# Shaping a helical minibinder against a TerB family protein

The starting design is a helical minibinder of 67 residues, set against a TerB family tellurite resistance protein from Rhodocyclales. All structures and binding effects described here are computed, and none has been measured.

Target sequence: MRSYPDDSTEAVARVVSLAMLVDGGLDPAETALVARSGMIEQLGLSPDGFDRVVQDFCHDLLQCSAHWSAGRLSLSPEVVEQLLGEIHQPAQRVRLLRTMLEIVAADGRVTQAEAALLSHAMRRWGDDLEH

Starting binder sequence: SLAARVRRLRRRVREAGGIDRELLAEYFRAFDDILDAAEEAIEEGDEEDYRRPSALLIELGEILANN

Co-folded model of the target and the binder:
Amino acid sequence: MRSYPDDSTEAVARVVSLAMLVDGGLDPAETALVARSGMIEQLGLSPDGFDRVVQDFCHDLLQCSAHWSAGRLSLSPEVVEQLLGEIHQPAQRVRLLRTMLEIVAADGRVTQAEAALLSHAMRRWGDDLEH
Amino acid sequence: SLAARVRRLRRRVREAGGIDRELLAEYFRAFDDILDAAEEAIEEGDEEDYRRPSALLIELGEILANN
């Protein structure tokens, strides 16, 4: 899993990509929601920049941290912590939490994997928001 | 208050033994309102007290993780 500079547009885009992947992969409904909402632009991302980060993220998952069993991708807590740990700015964390909520709640349901990701982000960034 | 809403959510989820569709909708509304409070605190900067929204975020995360 490559490292991005802290608070970089790439680091932000990868957290969005993580939420989309956990929610059900890169299906058209989630992609359309993200593109239509202006979320990408509010986070400082271009459509081409976002697409490149998504492709690089998928490539890194296949090589470093992915555990393919029964056709399912398994993300280690260490990978999730790395991605969340690259975001330090409080305003960016709030924007990302809102983006993650919109992705996860798009169909009015929450899977256990989505619940785990959201709760991890809220704990990790909630503790740091006190500082 | 946001804190009262979160306490009510925790109690209702515990009593129901999970989060049904109605409770999930209330959860997401509380989540969104807490994010609004955090954003306002960041913009105003005079209190700079993220502590209340942060504590509420941690509580919401626990409700979701434990359901």
């Amino acid at each position: 899993m490559r490292s991005y500079p802290d608070d970089s547009t790439e680091a932000v885009a990868r957290v969005v990509s993580l939420a989309m992947l956990v929610d059900g992969g890169l299906d058209p409904a989630e992609t359309a929601l993200v593109a239509r909402s202006g979320m990408i632009e509010q986070l400082g991302l271009s459509p081409d920049g976002f697409d490149r980060v998504v492709q690089d993220f998928c490539h890194d998952l296949l090589q470093c941290s992915a555990h393919w069993s029964a056709g399912r991708l398994s993300l280690s807590p260490e990978v999730v912590e790395q991605l969340l740990g690259e975001i330090h700015q409080p305003a960016q964390r709030v924007r990302l939490l809102r983006t993650m909520l919109e992705i996860v709640a798009a169909d009015g349901r929450v899977t256990q994997a989505e619940a785990a990701l959201l709760s991890h982000a809220m704990r990790r960034w909630g503790d740091d928001l006190e500082h | 208050s946001l804190a009262a809403r979160v306490r009510r959510l925790r109690r209702r989820v515990r009593e129901a033994g999970g989060i049904d569709r109605e409770l999930l909708a209330e959860y997401f509304r509380a989540f969104d309102d807490i994010l609004d409070a955090a954003e306002e605190a960041i913009e105003e900067g005079d209190e700079e007290d993220y502590r209340r929204p942060s504590a509420l975020l941690i509580e919401l995360g626990e409700i979701l993780a434990n359901n």

The binder lays its second and third helices across a largely helical site. From helix 2, F28, F31 and L35 cover a hydrophobic patch around the target's L97 and L101, while D32, D36 and E39 form salt bridges with the target's R98. Helix 3 runs from Y50, beside the target's P90 and L129, to L64, against the target's A115 and L118.

Every mutation is in the binder. Each design is made from and compared with the reference, the best design so far.

## The hydrophobic faces of the two helices

The first design combines L35F and L64Q and is predicted to bind far more weakly. L35 rests on the target's V94, L97 and R98, and L64 on its A115 and L118, but the variant has no reliable modelled pose. A rigid ring may crowd the first site, or a polar amide may suit the second poorly. The pair is discarded.

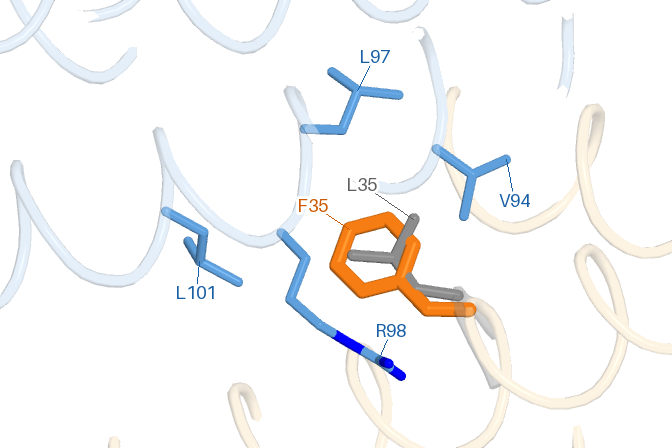
L35F beside target V94, L97, R98 and L101, with the old side chain gray, the new one orange and target residues blue. These views use one predicted model apiece and draw its polar contacts as dashes; the text goes by what most predictions agree on, which may be fewer bonds.

F28W is predicted to impair binding. Phenylalanine touches the target's L101, A105 and V110, whereas tryptophan keeps only the first two. The larger ring apparently fits this patch less well, so F28 stays.

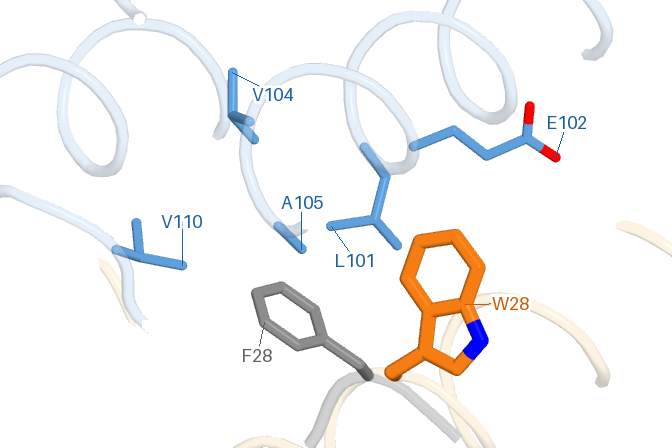
F28W with target L101, A105 and V110.

With S54W, predicted affinity is higher. Serine reaches only the target's L129. Tryptophan also packs against R93, V94, L97 and W125, and hydrogen bonds to the backbone of M122. Neighboring contacts shift, with the binder's F31 losing the target's L97 and L118. The indole probably fills a hollow that serine leaves empty, burying nonpolar surface while satisfying its own NH group. This design becomes the reference.

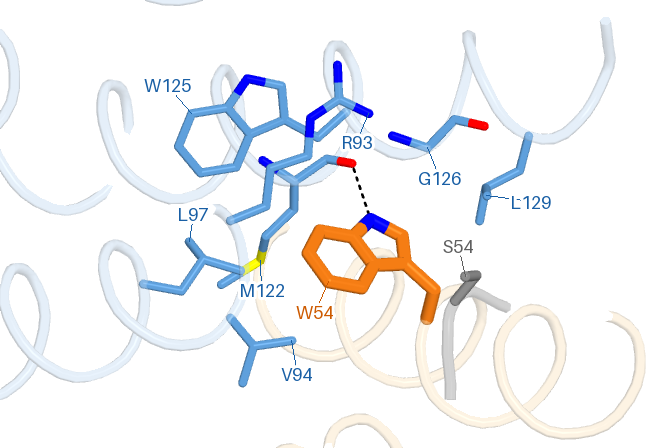
S54W among target R93, V94, L97, M122, W125 and L129.

## The borders of the central patch

E39D together with G61K is predicted to impair binding severely. The shorter acid at 39 loses its salt bridge to the target's R98 and touches V94 instead. Lysine presses on the target's S119 and M122, which glycine only grazes, and the binder's W54 and L57 each lose a contact. Both the missing bridge and crowding could contribute, and neither mutation is kept.

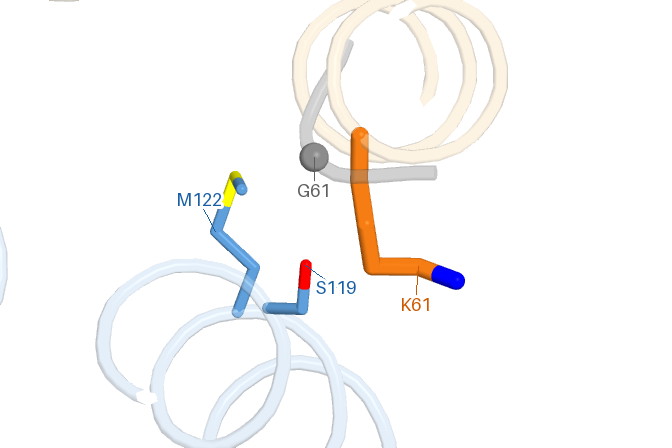
G61K against target S119 and M122.

The design carrying I42M and Y50W is predicted to bind more weakly. Methionine keeps the target's P90 but trades A91 for V94, while tryptophan touches P90 and L129 just as tyrosine does. The added bulk finds no new partner at 50, though the contacts do not reveal which mutation is costly. Both are dropped.

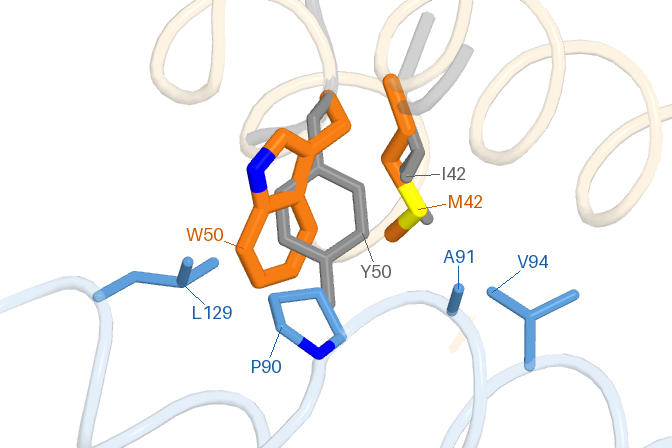
I42M and Y50W near target P90, A91, V94 and L129.

Pairing D32E with Y50L is predicted to improve binding. The contacts offer little explanation: glutamate only brushes the target's R98 and L101, where aspartate forms a salt bridge with R98, and leucine retains tyrosine's partners, P90 and L129. A compact side chain may sit more comfortably at 50, but its effect is not isolated. Both mutations enter the reference.

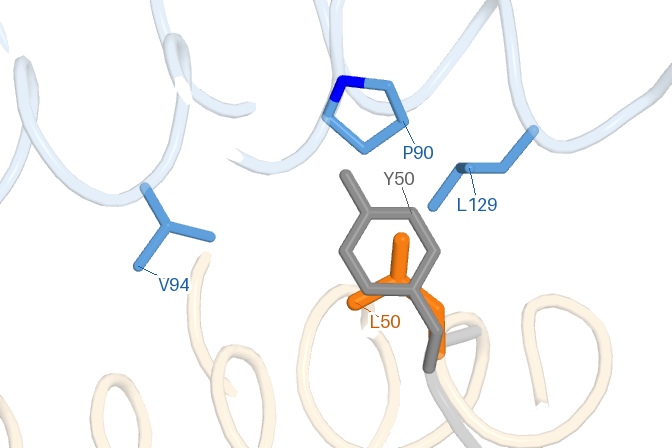
Y50L beside target P90, V94 and L129.

## Helix 3 and the flanks of helix 2

G61A lowers predicted affinity. The new methyl group meets the target's S119. The binder's E62 gains a salt bridge with R123, but its A65 loses a backbone hydrogen bond to the target's Q112. Alanine usually stabilizes a helix better than glycine, yet here the absence of a side chain seems to let the helix approach the target closely. Glycine is retained.

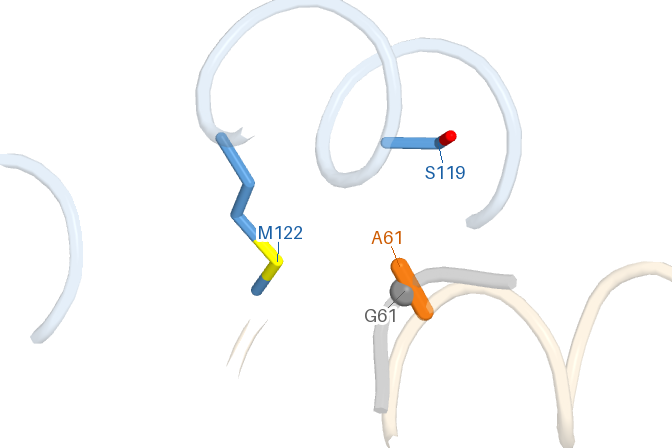
G61A facing target S119 and M122.

When W54T and A65K are made together, predicted affinity falls sharply. Threonine keeps only the target's G126 and L129 from tryptophan's broad set of partners, and the hydrogen bond to M122 disappears. Lysine gives up alanine's contacts with Q112 and A115 and lies near the target's R123, a like charge. Emptying the hollow at 54 is a plausible cause, although the mutations act together. The reference stands.

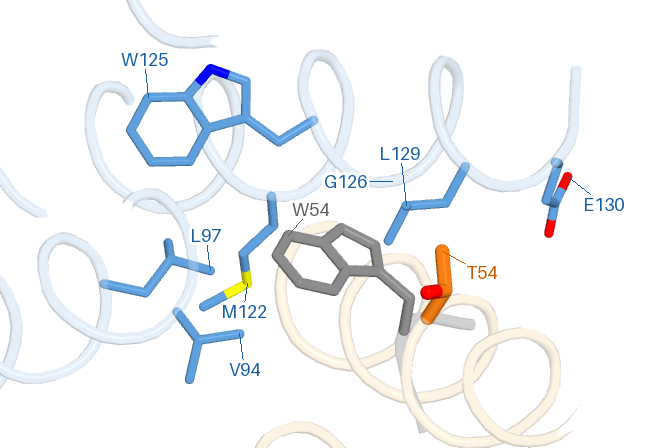
W54T amid target V94, L97, M122, W125, G126 and L129.

L57F leaves predicted binding essentially unchanged. The ring keeps the target's M122 and adds L97, but other contacts go, including the backbone hydrogen bond from the binder's A65 to Q112. Gains and losses may cancel, and leucine stays.

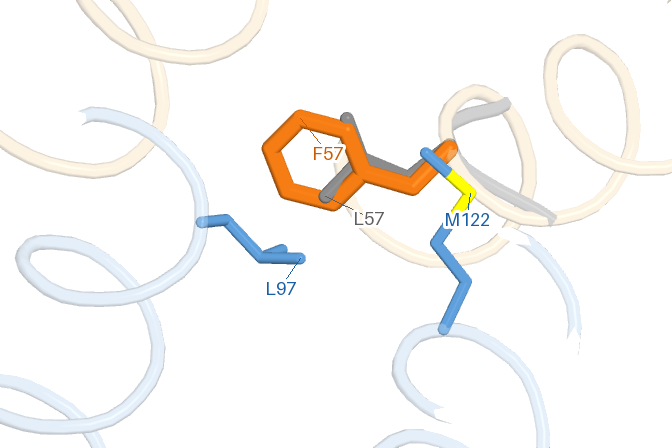
L57F between target L97 and M122.

L24A also makes no clear difference to predicted affinity. Leucine lies on the target's loop residues R109 and V110, while alanine has no lasting contact. This peripheral packing appears to contribute little. With nothing gained, the mutation is set aside.

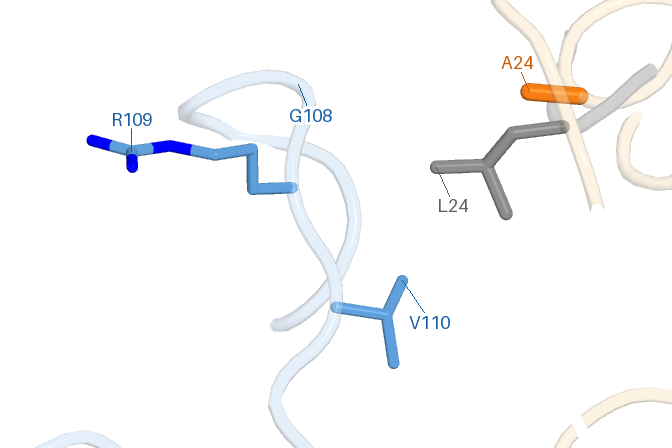
L24A near target G108, R109 and V110.

The combination of L57M and G61S is predicted to impair binding. Methionine, like phenylalanine, reaches the target's L97 as well as M122. Serine presses on S119 and M122, and the hydrogen bond to Q112 is again lost. Given the result for G61A, a side chain at 61 is the likelier cause. Neither mutation is carried forward.

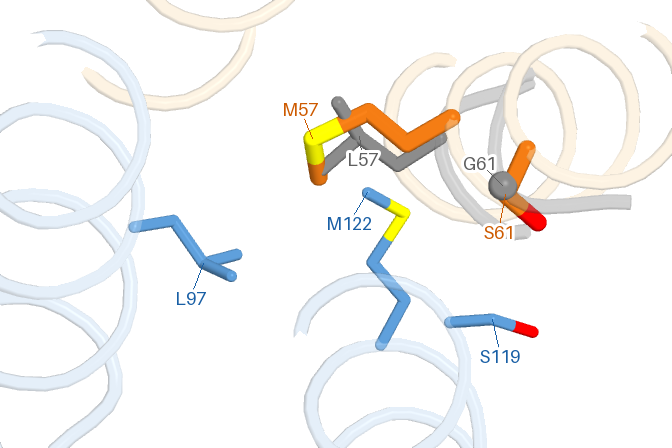
L57M and G61S with target L97, S119 and M122.

With L35I, the design is predicted to bind about as tightly as the reference. Isoleucine keeps the target's R98 and exchanges L97 for V94, while the binder's F31 picks up L97 and R98. The patch seems able to rearrange around an aliphatic side chain of the same size. L35 remains.

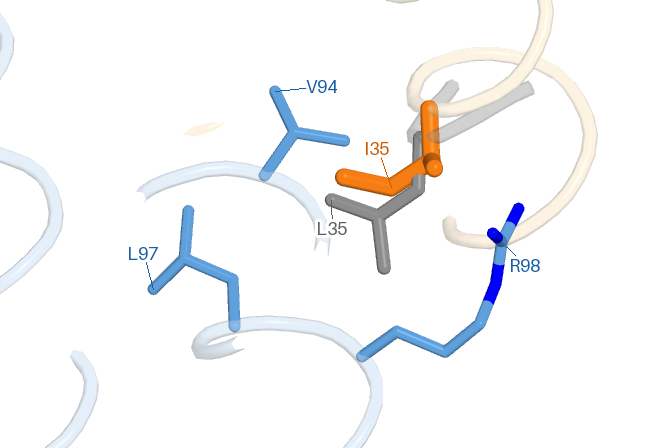
L35I against target V94, L97 and R98.

I58Y is predicted to weaken binding. Isoleucine packs on the target's M122 and R123, but tyrosine holds only R123. The binder's R51 also loses L129, and the hydrogen bond to Q112 goes. The long ring may unsettle the seating of helix 3, so isoleucine is kept.

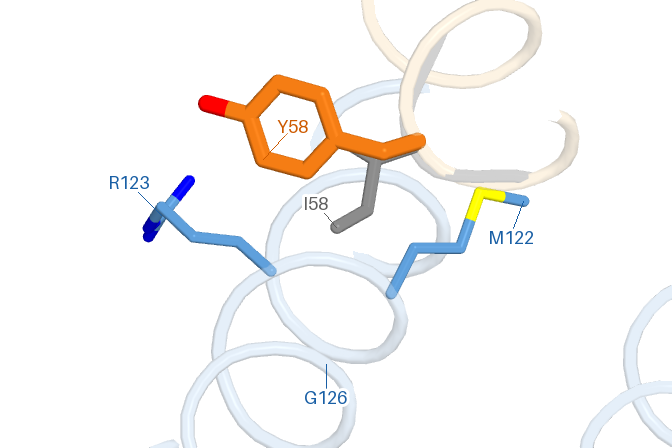
I58Y near target M122, R123 and G126.

## The end of helix 3 and the surrounding contacts

The design with Y27I and A65K is predicted to bind more tightly. Neither residue at 27 makes a persistent target contact. Lysine preserves the backbone hydrogen bond to the target's Q112 and extends the packing from A115 to A116 and S119. Elsewhere, the binder's E32 gains a salt bridge with R98 and its L35 regains V94.

Lysine's long hydrocarbon stem may serve as a packing surface here, in a different setting from its position near R123 when paired with W54T. An indirect effect of Y27I is also possible. Both mutations join the reference.

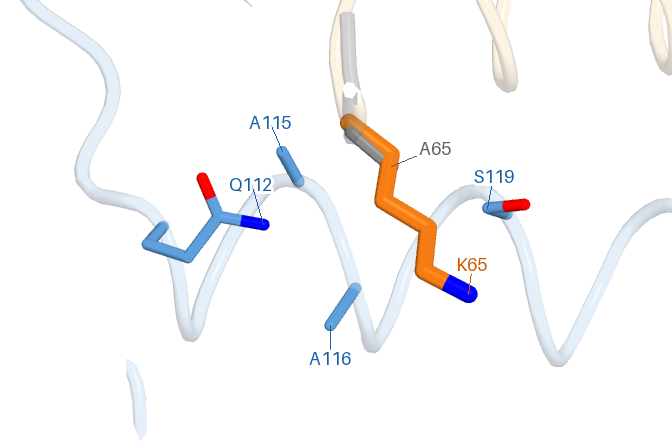
A65K along target Q112, A115, A116 and S119.

W54H with L64Y is predicted to impair binding greatly. In the reference, W54 fills the hollow lined by the target's V94, L97 and W125, and L64 touches V110 and A115. The variant cannot be placed with confidence, so its contacts are unknown. Histidine is smaller and more polar than tryptophan, and tyrosine is bulkier than leucine, so either could be responsible. Both are rejected.

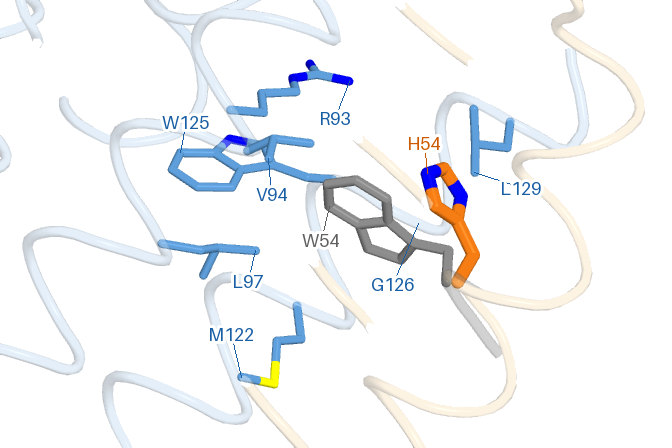
W54H, laid onto the earlier design's pose, among target V94, L97, M122, W125 and L129.

K65M has little effect on predicted affinity. Methionine reproduces lysine's contacts with the target's Q112, A115, A116 and S119, although the binder's L64 loses V110 and A115. This suggests that the positive charge at 65 is dispensable. Lysine stays in the reference.

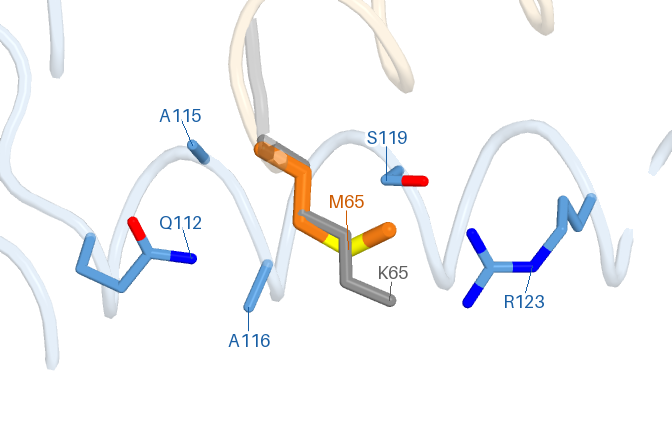
K65M with target Q112, A115, A116 and S119.

E32D plus A38L leaves predicted affinity about level. Aspartate keeps the salt bridge to the target's R98 and avoids glutamate's proximity to the negative E102. Leucine packs on V94, which alanine scarcely reaches, but the binder's W54 and L64 each lose a contact. Either acid appears workable at 32, and the pair is not adopted.

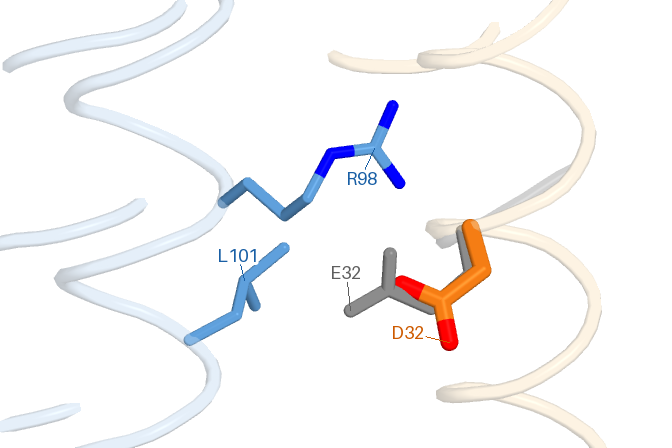
E32D beside target R98 and L101.

R51E is predicted neither to improve nor to impair binding appreciably. Arginine hydrogen bonds to the backbone of the target's L129, which glutamate only skims. Since even a charge reversal is tolerated, that bond probably adds little. R51 is retained.

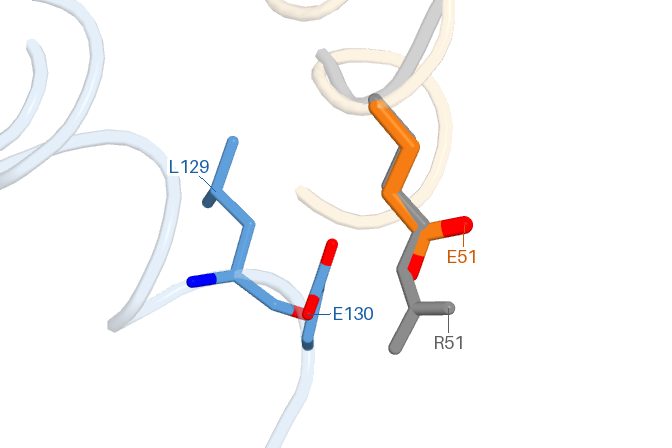
R51E near target L129 and E130.

For L35Y with K65M, predicted affinity is lower. Tyrosine keeps the target's L97 and R98, trades V94 for L101 and hydrogen bonds to the backbone of L97. Methionine behaves as it does alone, with the same loss of L64 contacts. Because K65M by itself is neutral, tyrosine is the probable cause, its new bond perhaps failing to offset a poorer fit. The reference is unchanged.

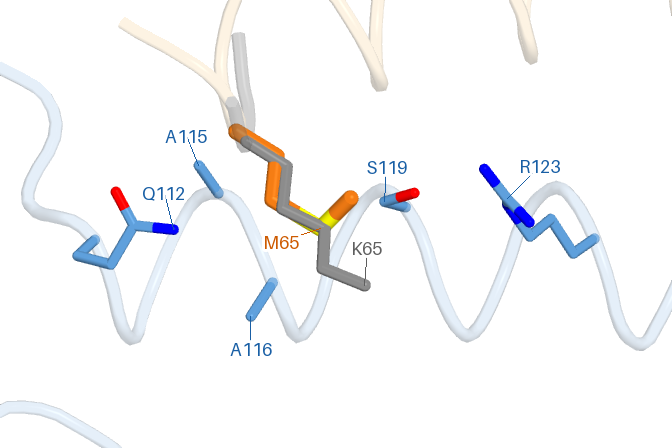
K65M beside target Q112, A115, A116 and S119.

## What the target asks of a binder

The best design carries Y27I, D32E, Y50L, S54W and A65K. Its modelled interface is confident, and it is predicted to bind far more tightly than the starting design.

Best binder sequence: SLAARVRRLRRRVREAGGIDRELLAEIFRAFEDILDAAEEAIEEGDEEDLRRPWALLIELGEILKNN

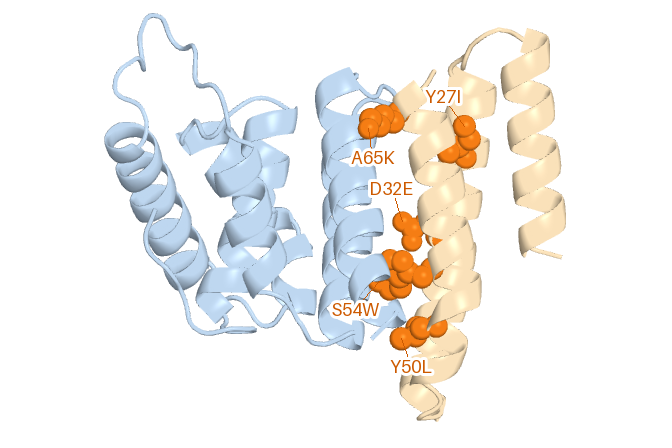
The whole final complex, with the target pale blue, the binder pale orange and side chains that differ from the start as orange spheres.

The predictions favor tryptophan at binder position 54, filling the hollow among the target's V94, L97, W125 and L129 and bonding to the backbone of M122. Around it they favor phenylalanine at 28, leucine or isoleucine at 35 and isoleucine at 58. F31 and L57 complete the hydrophobic face, with phenylalanine also tolerated at 57.

The favored design surrounds the target's R98 with acids at 32, 36 and 39, and places a long side chain at 65, where lysine and methionine perform alike. Leucine at 50 has support only as part of a pair, and leucine at 64 is replaced only in pairs that fare poorly. Positions 24 and 51 appear forgiving.

The predictions argue against shrinking W54, adding any of the tested side chains at G61, or placing larger aromatic residues at 28, 35 or 58. Added bulk is favored where the target appears to leave room for it.